Mutations in a minibinder against a Paenibacillus DUF3888 domain-containing protein

Target sequence: MNRKFMSILVLSIGTILSIQSVTAAKPNGEVSKEKDSIEWVHLWGFPQTREEQLERMLTTELQRRALLALQEKGYLKRGKEYVYWFDPFQVTGMREVEGGFYELDVLATVQGVIENKRDKKVKKYTITFNHNYESGFVVTTVREL

Starting binder, 63 residues: QSKKGRTVDLKLSRNEDGDLIAQVIDIDPDGKVSSLAMEIEPDEVEEAIEAIRQQVKEEAAAQ

Co-folded model of the target and the binder:
């Protein structure tokens, strides 16, 4: 089997609500204590280095915040029927701000997903994150390209 | 350095309104992170996980 084809297949599988593998034990005892405590479900592999683990944690949080900001500003729709694909962020700027924290500029490349396929129409945004003592990273600006 | 296969995870989190956000997170061997993001209901989590397991099984079989 060709590794490139397997990578594309896994990406395709991982891009849609109906496509993934699940490794987390979910108790069949109807209740884990609370559903809102489920943070991670490990599906395939696991990052082995500290750097990969940190990259995963930070990037997924930034992508989540980007999704929410884009929906709040009306660039993306809300609702369970809307599924979005995010390419890896491209960091386009970073600058120190008050208190030794950072502002981070990224290029976000986003596609809707329709019938298990990424839409040909690619949407691109520049997004600025500001570090907020109370909330962590906060999106301060969004500009559609 | 350890060369690894791709990782695929599901992350569940909430927005400020309490809606449940699911991210299917794909990390390629170079460490680049892509994700698929969608809203789901809490009572849909197990069904979504099972549907995705089935899809992965079908995609693997087609290869």
């Amino acid at each position: 089997m060709n590794r490139k084809f397997m990578s594309i297949l896994v990406l395709s599988i991982g891009t849609i609500l109906s496509i993934q593998s699940v490794t987390a034990a979910k108790p069949n005892g109807e209740v884990s204590k609370e559903k809102d405590s489920i943070e991670w479900v490990h599906l395939w592999g696991f990052p082995q280095t500290r750097e990969e683990q940190l990259e995963r944690m930070l990037t997924t949080e930034l992508q989540r915040r980007a999704l929410l900001a884009l929906q709040e500003k009306g660039y993306l729709k809300r609702g369970k029927e809307y599924v979005y694909w995010f390419d890896p962020f491209q960091v386009t700027g970073m600058r120190e701000v008050e208190g030794g924290f950072y502002e981070l500029d990224v290029l976000a490349t986003v596609q809707g997903v329709i019938e298990n396929k990424r839409d040909k129409k690619v949407k691109k945004y520049t997004i600025t994150f500001n570090h907020n003592y109370e909330s962590g990273f906060v999106v301060t600006t969004v500009r559609e390209l | 350095q350890s060369k690894k296969g791709r990782t695929v995870d599901l992350k569940l989190s909430r927005n400020e309104d309490g809606d449940l956000i699911a991210q299917v997170i794909d990390i390629d061997p170079d460490g680049k992170v892509s994700s698929l993001a969608m809203e789901i209901e809490p009572d849909e989590v197990e069904e979504a996980i099972e549907a995705i397991r089935q899809q992965v099984k079908e995609e693997a079989a087609a290869q």

Every structure and every effect on binding described here came from computation, not from an experiment.

In the starting model, the binder's first strand formed backbone hydrogen bonds with target Glu39, Val41 and Trp44, and its third strand paired with target Tyr84 and Phe86. Its second strand lay against the target helix carrying Arg56, Thr60 and Arg64. Each variant was made from the running best, initially the starting binder, and compared with it.

1. Binding with V33I was predicted to hold. On the binder's third strand, Val33 lay against target Glu55 and Thr59, with a backbone hydrogen bond to Gln63. Isoleucine kept all of this and also reached target Arg56 as the pose shifted. The extra carbon seemed tolerated but brought no clear benefit, so valine stayed.

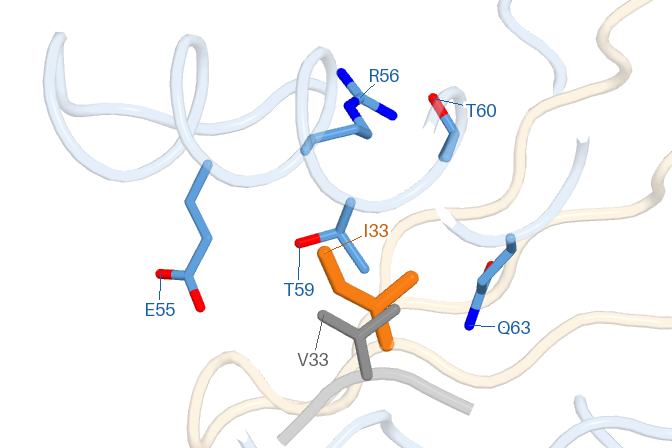
V33I, with the old side chain in gray, the new one in orange, and target Glu55, Arg56, Thr59, Thr60 and Gln63 in blue. The close-ups each come from a single predicted structure, whose polar contacts are dashed; the description keeps to bonds found in a majority of the models.

2. Predicted binding to the target under D9W was impaired. Asp9, on the binder's first strand, had formed a salt bridge with target Arg56, and the variant could not be placed reliably. Trading that charge pair for a bulky neutral ring was a plausible cause, and the mutation was dropped.

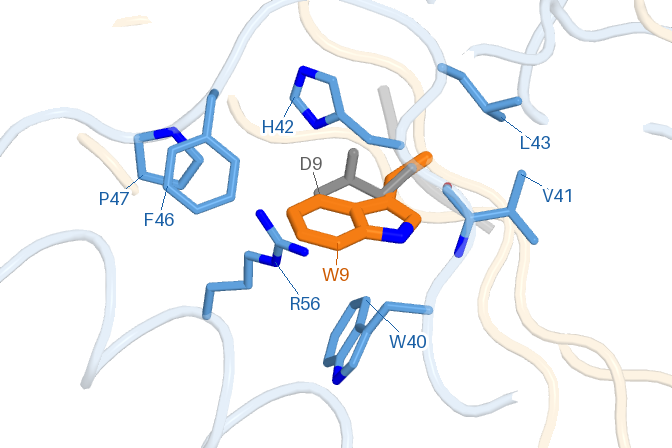
D9W laid onto the earlier pose, near target Trp40, His42, Phe46 and Arg56.

3. When Q55M was applied, computed binding stayed flat. Gln55, in the binder's helix, only grazed target Ile19, whereas methionine met target Val10 and Ile13 in a shifted pose. These nonpolar partners suited methionine chemically but yielded no net gain, so glutamine remained.

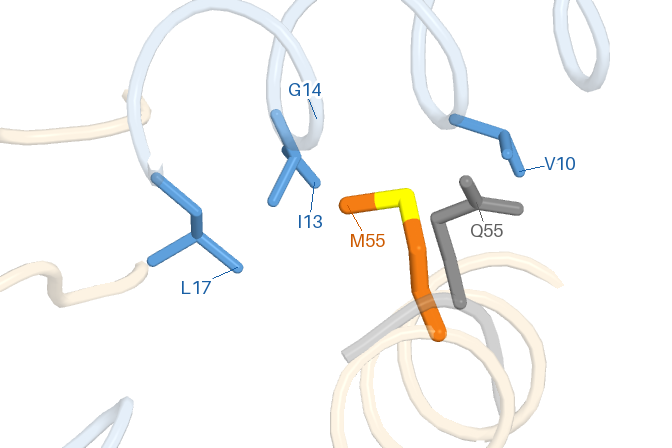
Q55M, with the old binder laid onto the new pose, near target Val10, Ile13 and Leu17.

4. Binding with I27W worsened in the prediction. Ile27, on the binder's second strand, had rested against target Arg56. No dependable pose emerged for the variant, so crowding by the much larger indole was only a guess. Isoleucine was retained.

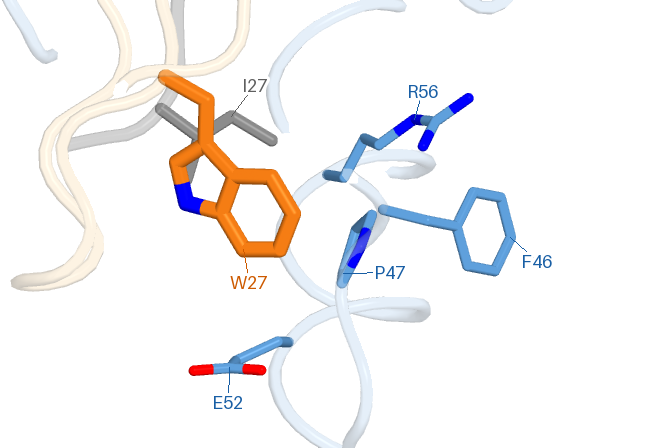
I27W laid onto the earlier pose, near target Phe46, Pro47, Glu52 and Arg56.

5. Modelled binding under E39Q was preserved. The binder's Glu39, on the third strand, sat against target Gly79 and Lys80. Glutamine kept both and hydrogen-bonded to the Gly79 backbone, but the pose moved and some contacts along the binder's first strand were lost. The effects may have cancelled, and the running best was unchanged.

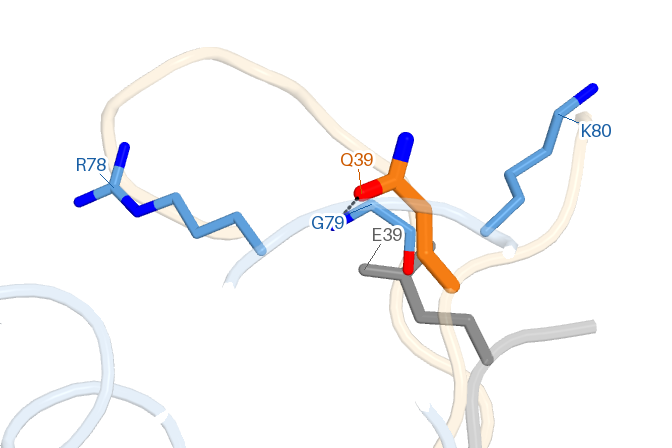
E39Q beside target Arg78, Gly79 and Lys80.

6. With A48L and V56I applied together, predicted binding went up. Both lay in the binder's helix. Ala48 had no consistent partner, while leucine reached target Met6. Position 56 moved from target Ile19 to Leu43 and Trp44, and the shifted pose also brought binder Ile52 onto Leu43. Larger aliphatic side chains probably buried more nonpolar surface, though neither mutation was tested alone. This variant became the running best.

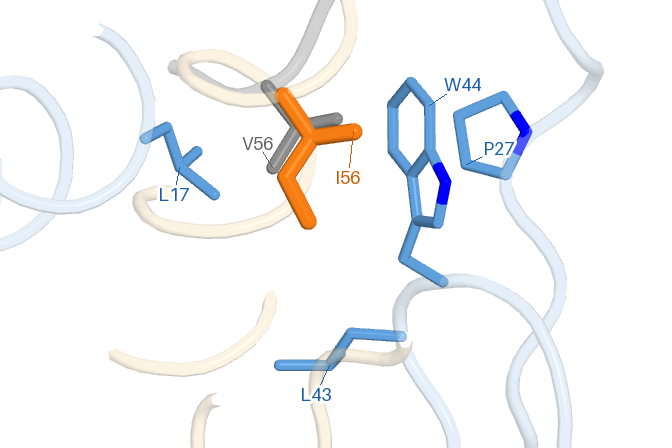
V56I, with the old binder laid onto the new pose, near target Leu17, Pro27, Leu43 and Trp44.

7. Binding with D17Y and K32L was predicted to worsen sharply. The binder's loop residue Asp17 had formed a salt bridge with target Arg78, and its third-strand Lys32 had leaned on target Pro88. Both charges were removed at once and the resulting pose was uncertain, so the blame could not be divided. Neither mutation was kept.

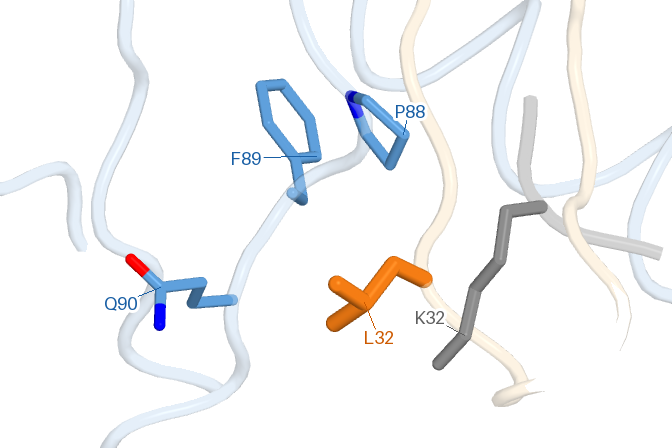
K32L laid onto the earlier pose, near target Pro88, Phe89 and Gln90.

8. Computed binding under V33S was severely impaired. Serine on the binder's third strand still touched target Thr59, but valine's contact with Glu55 and its backbone hydrogen bond to Gln63 disappeared. As the pose shifted, binder Ile56 also left target Trp44. Since isoleucine had been tolerated, the position appeared to need more nonpolar bulk than serine offered, and valine stayed.

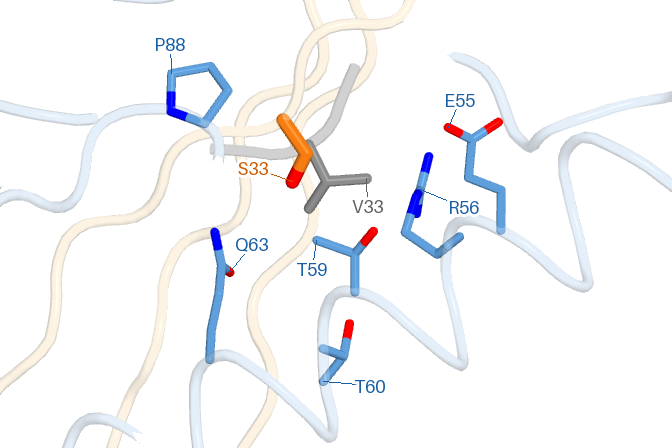
V33S among target Glu55, Arg56, Thr59 and Gln63.

9. When K3L was applied, predicted binding rose substantially. Lys3, in the loop at the binder's N terminus, had only brushed target Val22 and Thr23. In the new pose, leucine lay against target Trp44 and made a backbone hydrogen bond to it. A nonpolar side chain beside the indole plausibly anchored a loosely engaged segment. K3L joined A48L and V56I in the running best.

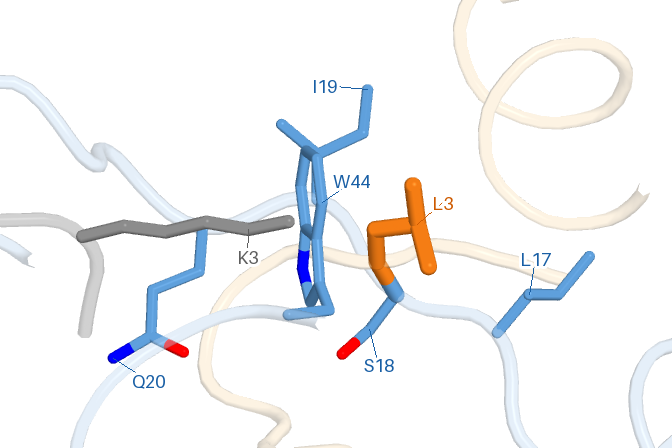
K3L, with the old binder laid onto the new pose, near target Leu17, Ile19 and Trp44.

10. Modelled binding with I25A worsened. Ile25, on the binder's second strand, had covered target Thr60, which alanine could hardly reach. With nothing else changing at the interface, lost packing against the target helix was the simplest reading. The mutation was discarded.

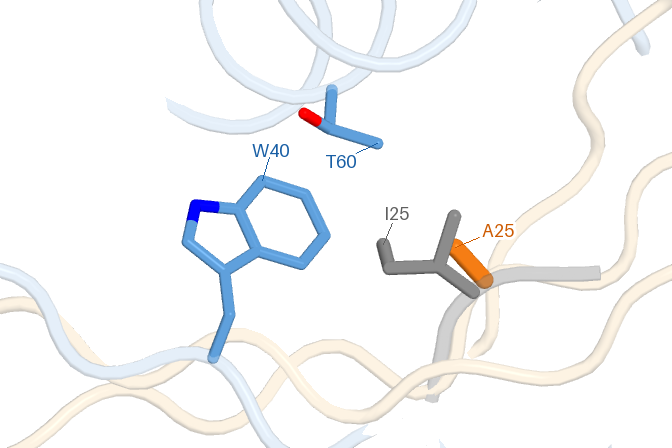
I25A beside target Trp40 and Thr60.

11. Binding under I27E was predicted to be greatly impaired. A glutamate on the binder's second strand might have looked like a partner for target Arg56, which Ile27 contacted, but the variant gave no trustworthy pose. Together with I27W, this suggested a preference for a medium-sized aliphatic group against the arginine. Ile27 stayed.

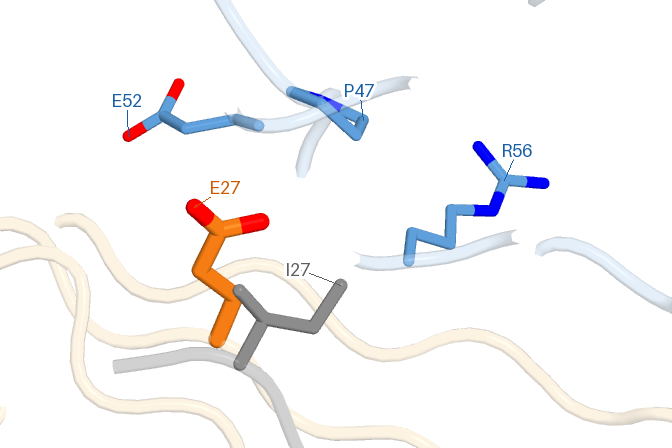
I27E laid onto the earlier pose, near target Pro47, Glu52 and Arg56.

12. With G5N and V8M applied, computed binding fell steeply. Binder loop position 5 had no lasting target contact before or after. On the first strand, Met8 kept valine's backbone bonds to target Leu43 and Trp44, but its packing moved from Trp44 to Ser12 and Ile16, with Leu43 retained. Poorer cover of Trp44 or the loss of glycine's flexibility could have been responsible. Both mutations were left behind.

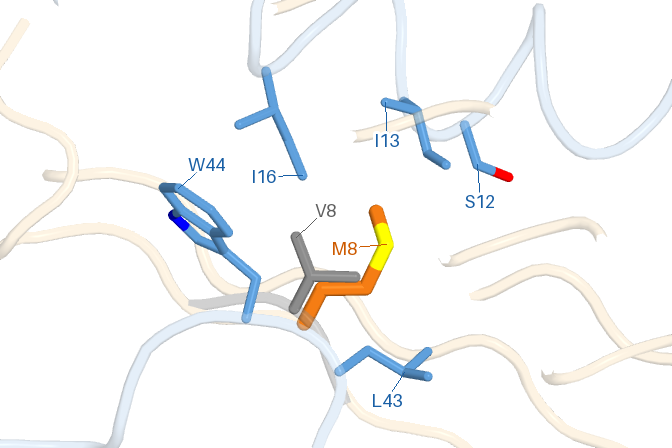
V8M among target Ser12, Ile16, Leu43 and Trp44.

13. Binding with I49W was predicted to worsen. Ile49, in the binder's helix, had touched target Val41. Tryptophan instead met target Lys26, Pro27 and Leu43, and binder Leu10 also lost its packing on Val41. The new contacts apparently did not make up for those at the paired target strand, so isoleucine was kept.

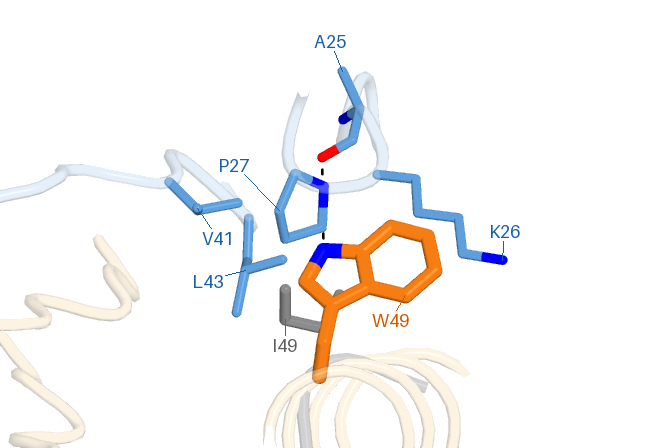
I49W among target Lys26, Pro27, Val41 and Leu43.

14. Modelled binding under E44Y was impaired. In the running best, Glu44 of the binder's helix hydrogen-bonded to target Asn2 and lay against Phe5. Tyrosine exchanged both for target Gln20 in a shifted pose. Losing hold of the target's N-terminal segment may have been the cost, and glutamate remained.

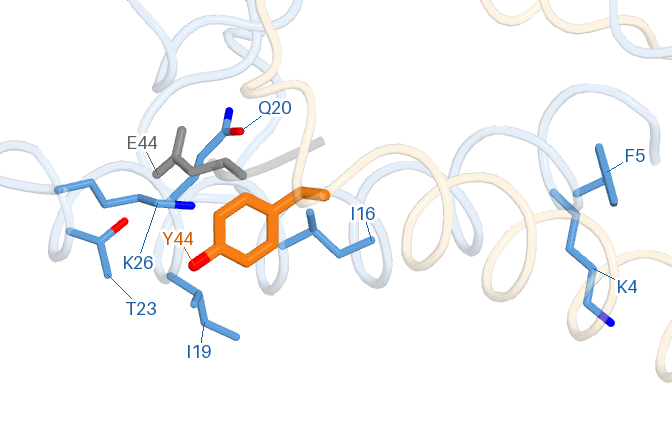
E44Y near target Lys4, Phe5, Ile19 and Gln20.

15. When K4L and E39L were applied, predicted binding dropped a long way. The binder's loop residue Lys4 had no regular partner, and leucine there only skimmed target Gln20. On the third strand, Leu39 kept glutamate's contacts with target Lys4, Gly79 and Lys80. The contacts did not explain the loss, and the pair was not carried forward.

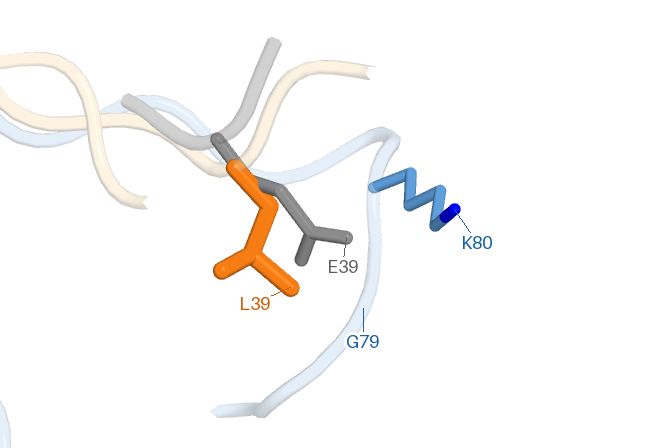
E39L beside target Gly79 and Lys80.

16. Computed binding with S34L worsened. Ser34, on the binder's third strand, sat against target Trp85. Leucine kept that contact and added target Met6, but the pose moved and binder Ile27 came off target Arg56. The added bulk may have disturbed the seating of the sheet, so serine stayed.

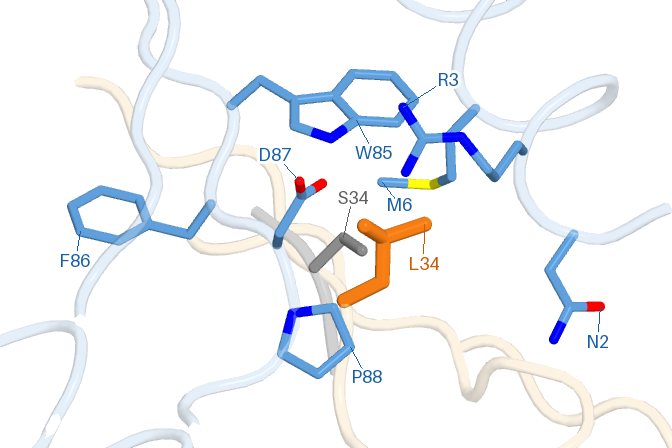
S34L near target Met6, Trp85, Phe86 and Pro88.

17. Predicted binding under A37F was improved. In the running best, Ala37 on the binder's third strand contributed only a backbone hydrogen bond with target Tyr84. Phenylalanine kept it and settled among target Gln63, Arg64, Leu67 and Phe86. The ring probably filled space between the target's helix and strand, outweighing contacts lost elsewhere, such as binder Gln23 on target Arg64. A37F entered the running best.

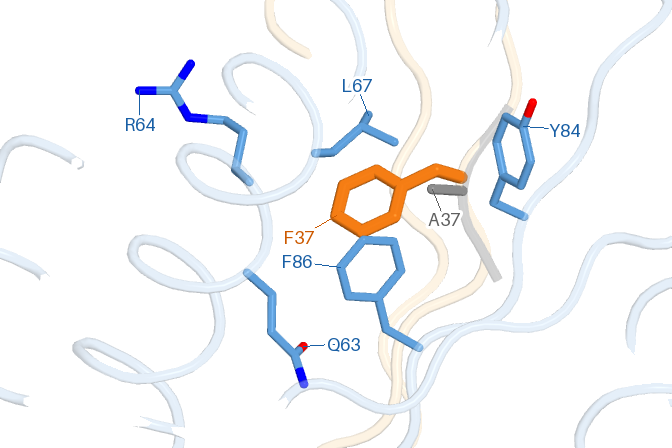
A37F among target Gln63, Arg64, Leu67, Tyr84 and Phe86.

18. With R14K applied, modelled binding stayed level. By now Arg14, on the binder's first strand, had no persistent target contact, and lysine only just reached target Arg64. Exchanging positive residues at the margin of the interface seemed to matter little, and arginine was retained.

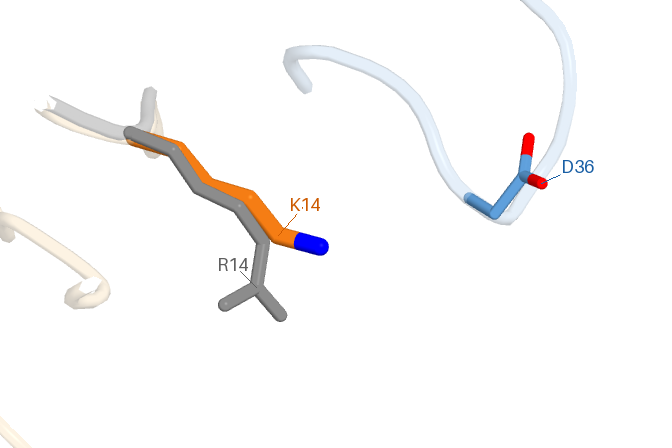
R14K shown with target Asp36.

19. Binding with K11R and D17G was predicted to hold. On the binder's first strand, Arg11 reproduced lysine's packing on target Trp40, its salt bridge with Glu61 and its closeness to the like-charged Arg64. Glycine at loop position 17 gave up the salt bridge to target Arg78, which therefore looked dispensable, at least alongside K11R. Neither mutation was adopted.

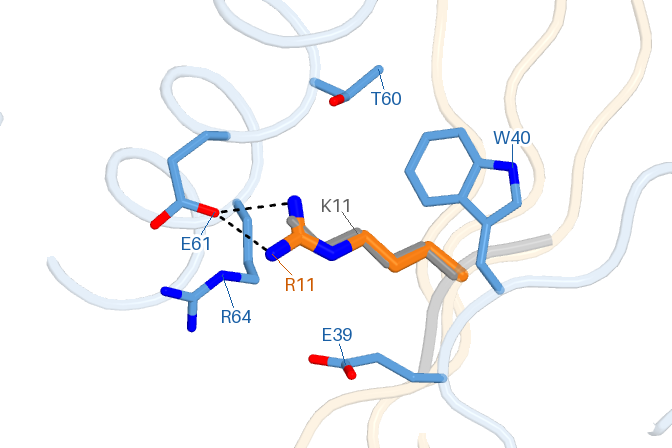
K11R among target Trp40, Thr60, Glu61 and Arg64.

The best design overall was variant 17, which carried K3L, A37F, A48L and V56I. Its interface was modelled with confidence, and it was predicted to bind far better than the start.

Final sequence: QSLKGRTVDLKLSRNEDGDLIAQVIDIDPDGKVSSLFMEIEPDEVEELIEAIRQQIKEEAAAQ

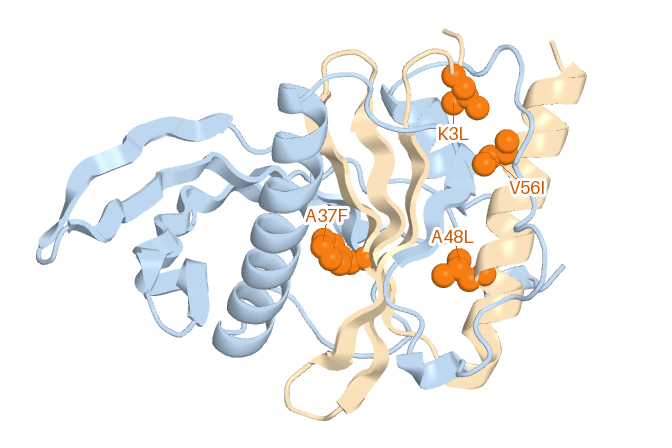
The whole final complex, with the target in pale blue, the binder in pale orange and the side chains that differ from the start as orange spheres.

For this target, the predictions favored a binder that paired its first and third strands with the target's backbone and added fitted nonpolar side chains around them. The clearest gains came from leucine at binder position 3, against target Trp44, and phenylalanine at 37, beside target Leu67 and Phe86. Binder Leu48 and Ile56 were favored as a pair, the former ending up on target Phe5 and the latter on Leu43 and Trp44. The predictions also favored keeping the binder's isoleucines at 25, 27 and 49, valine or isoleucine at 33, a small serine at 34, and the acidic Asp9 and Glu44, which in the final model paired with target Arg56 and with Lys4 and Lys80, respectively.

They disfavored shrinking binder position 25 or 33, putting an acid at 27, and placing large aromatics at 9, 27, 44 or 49. Added hydrophobicity was not enough by itself, and it tended to lower predicted binding where the new side chain displaced existing packing.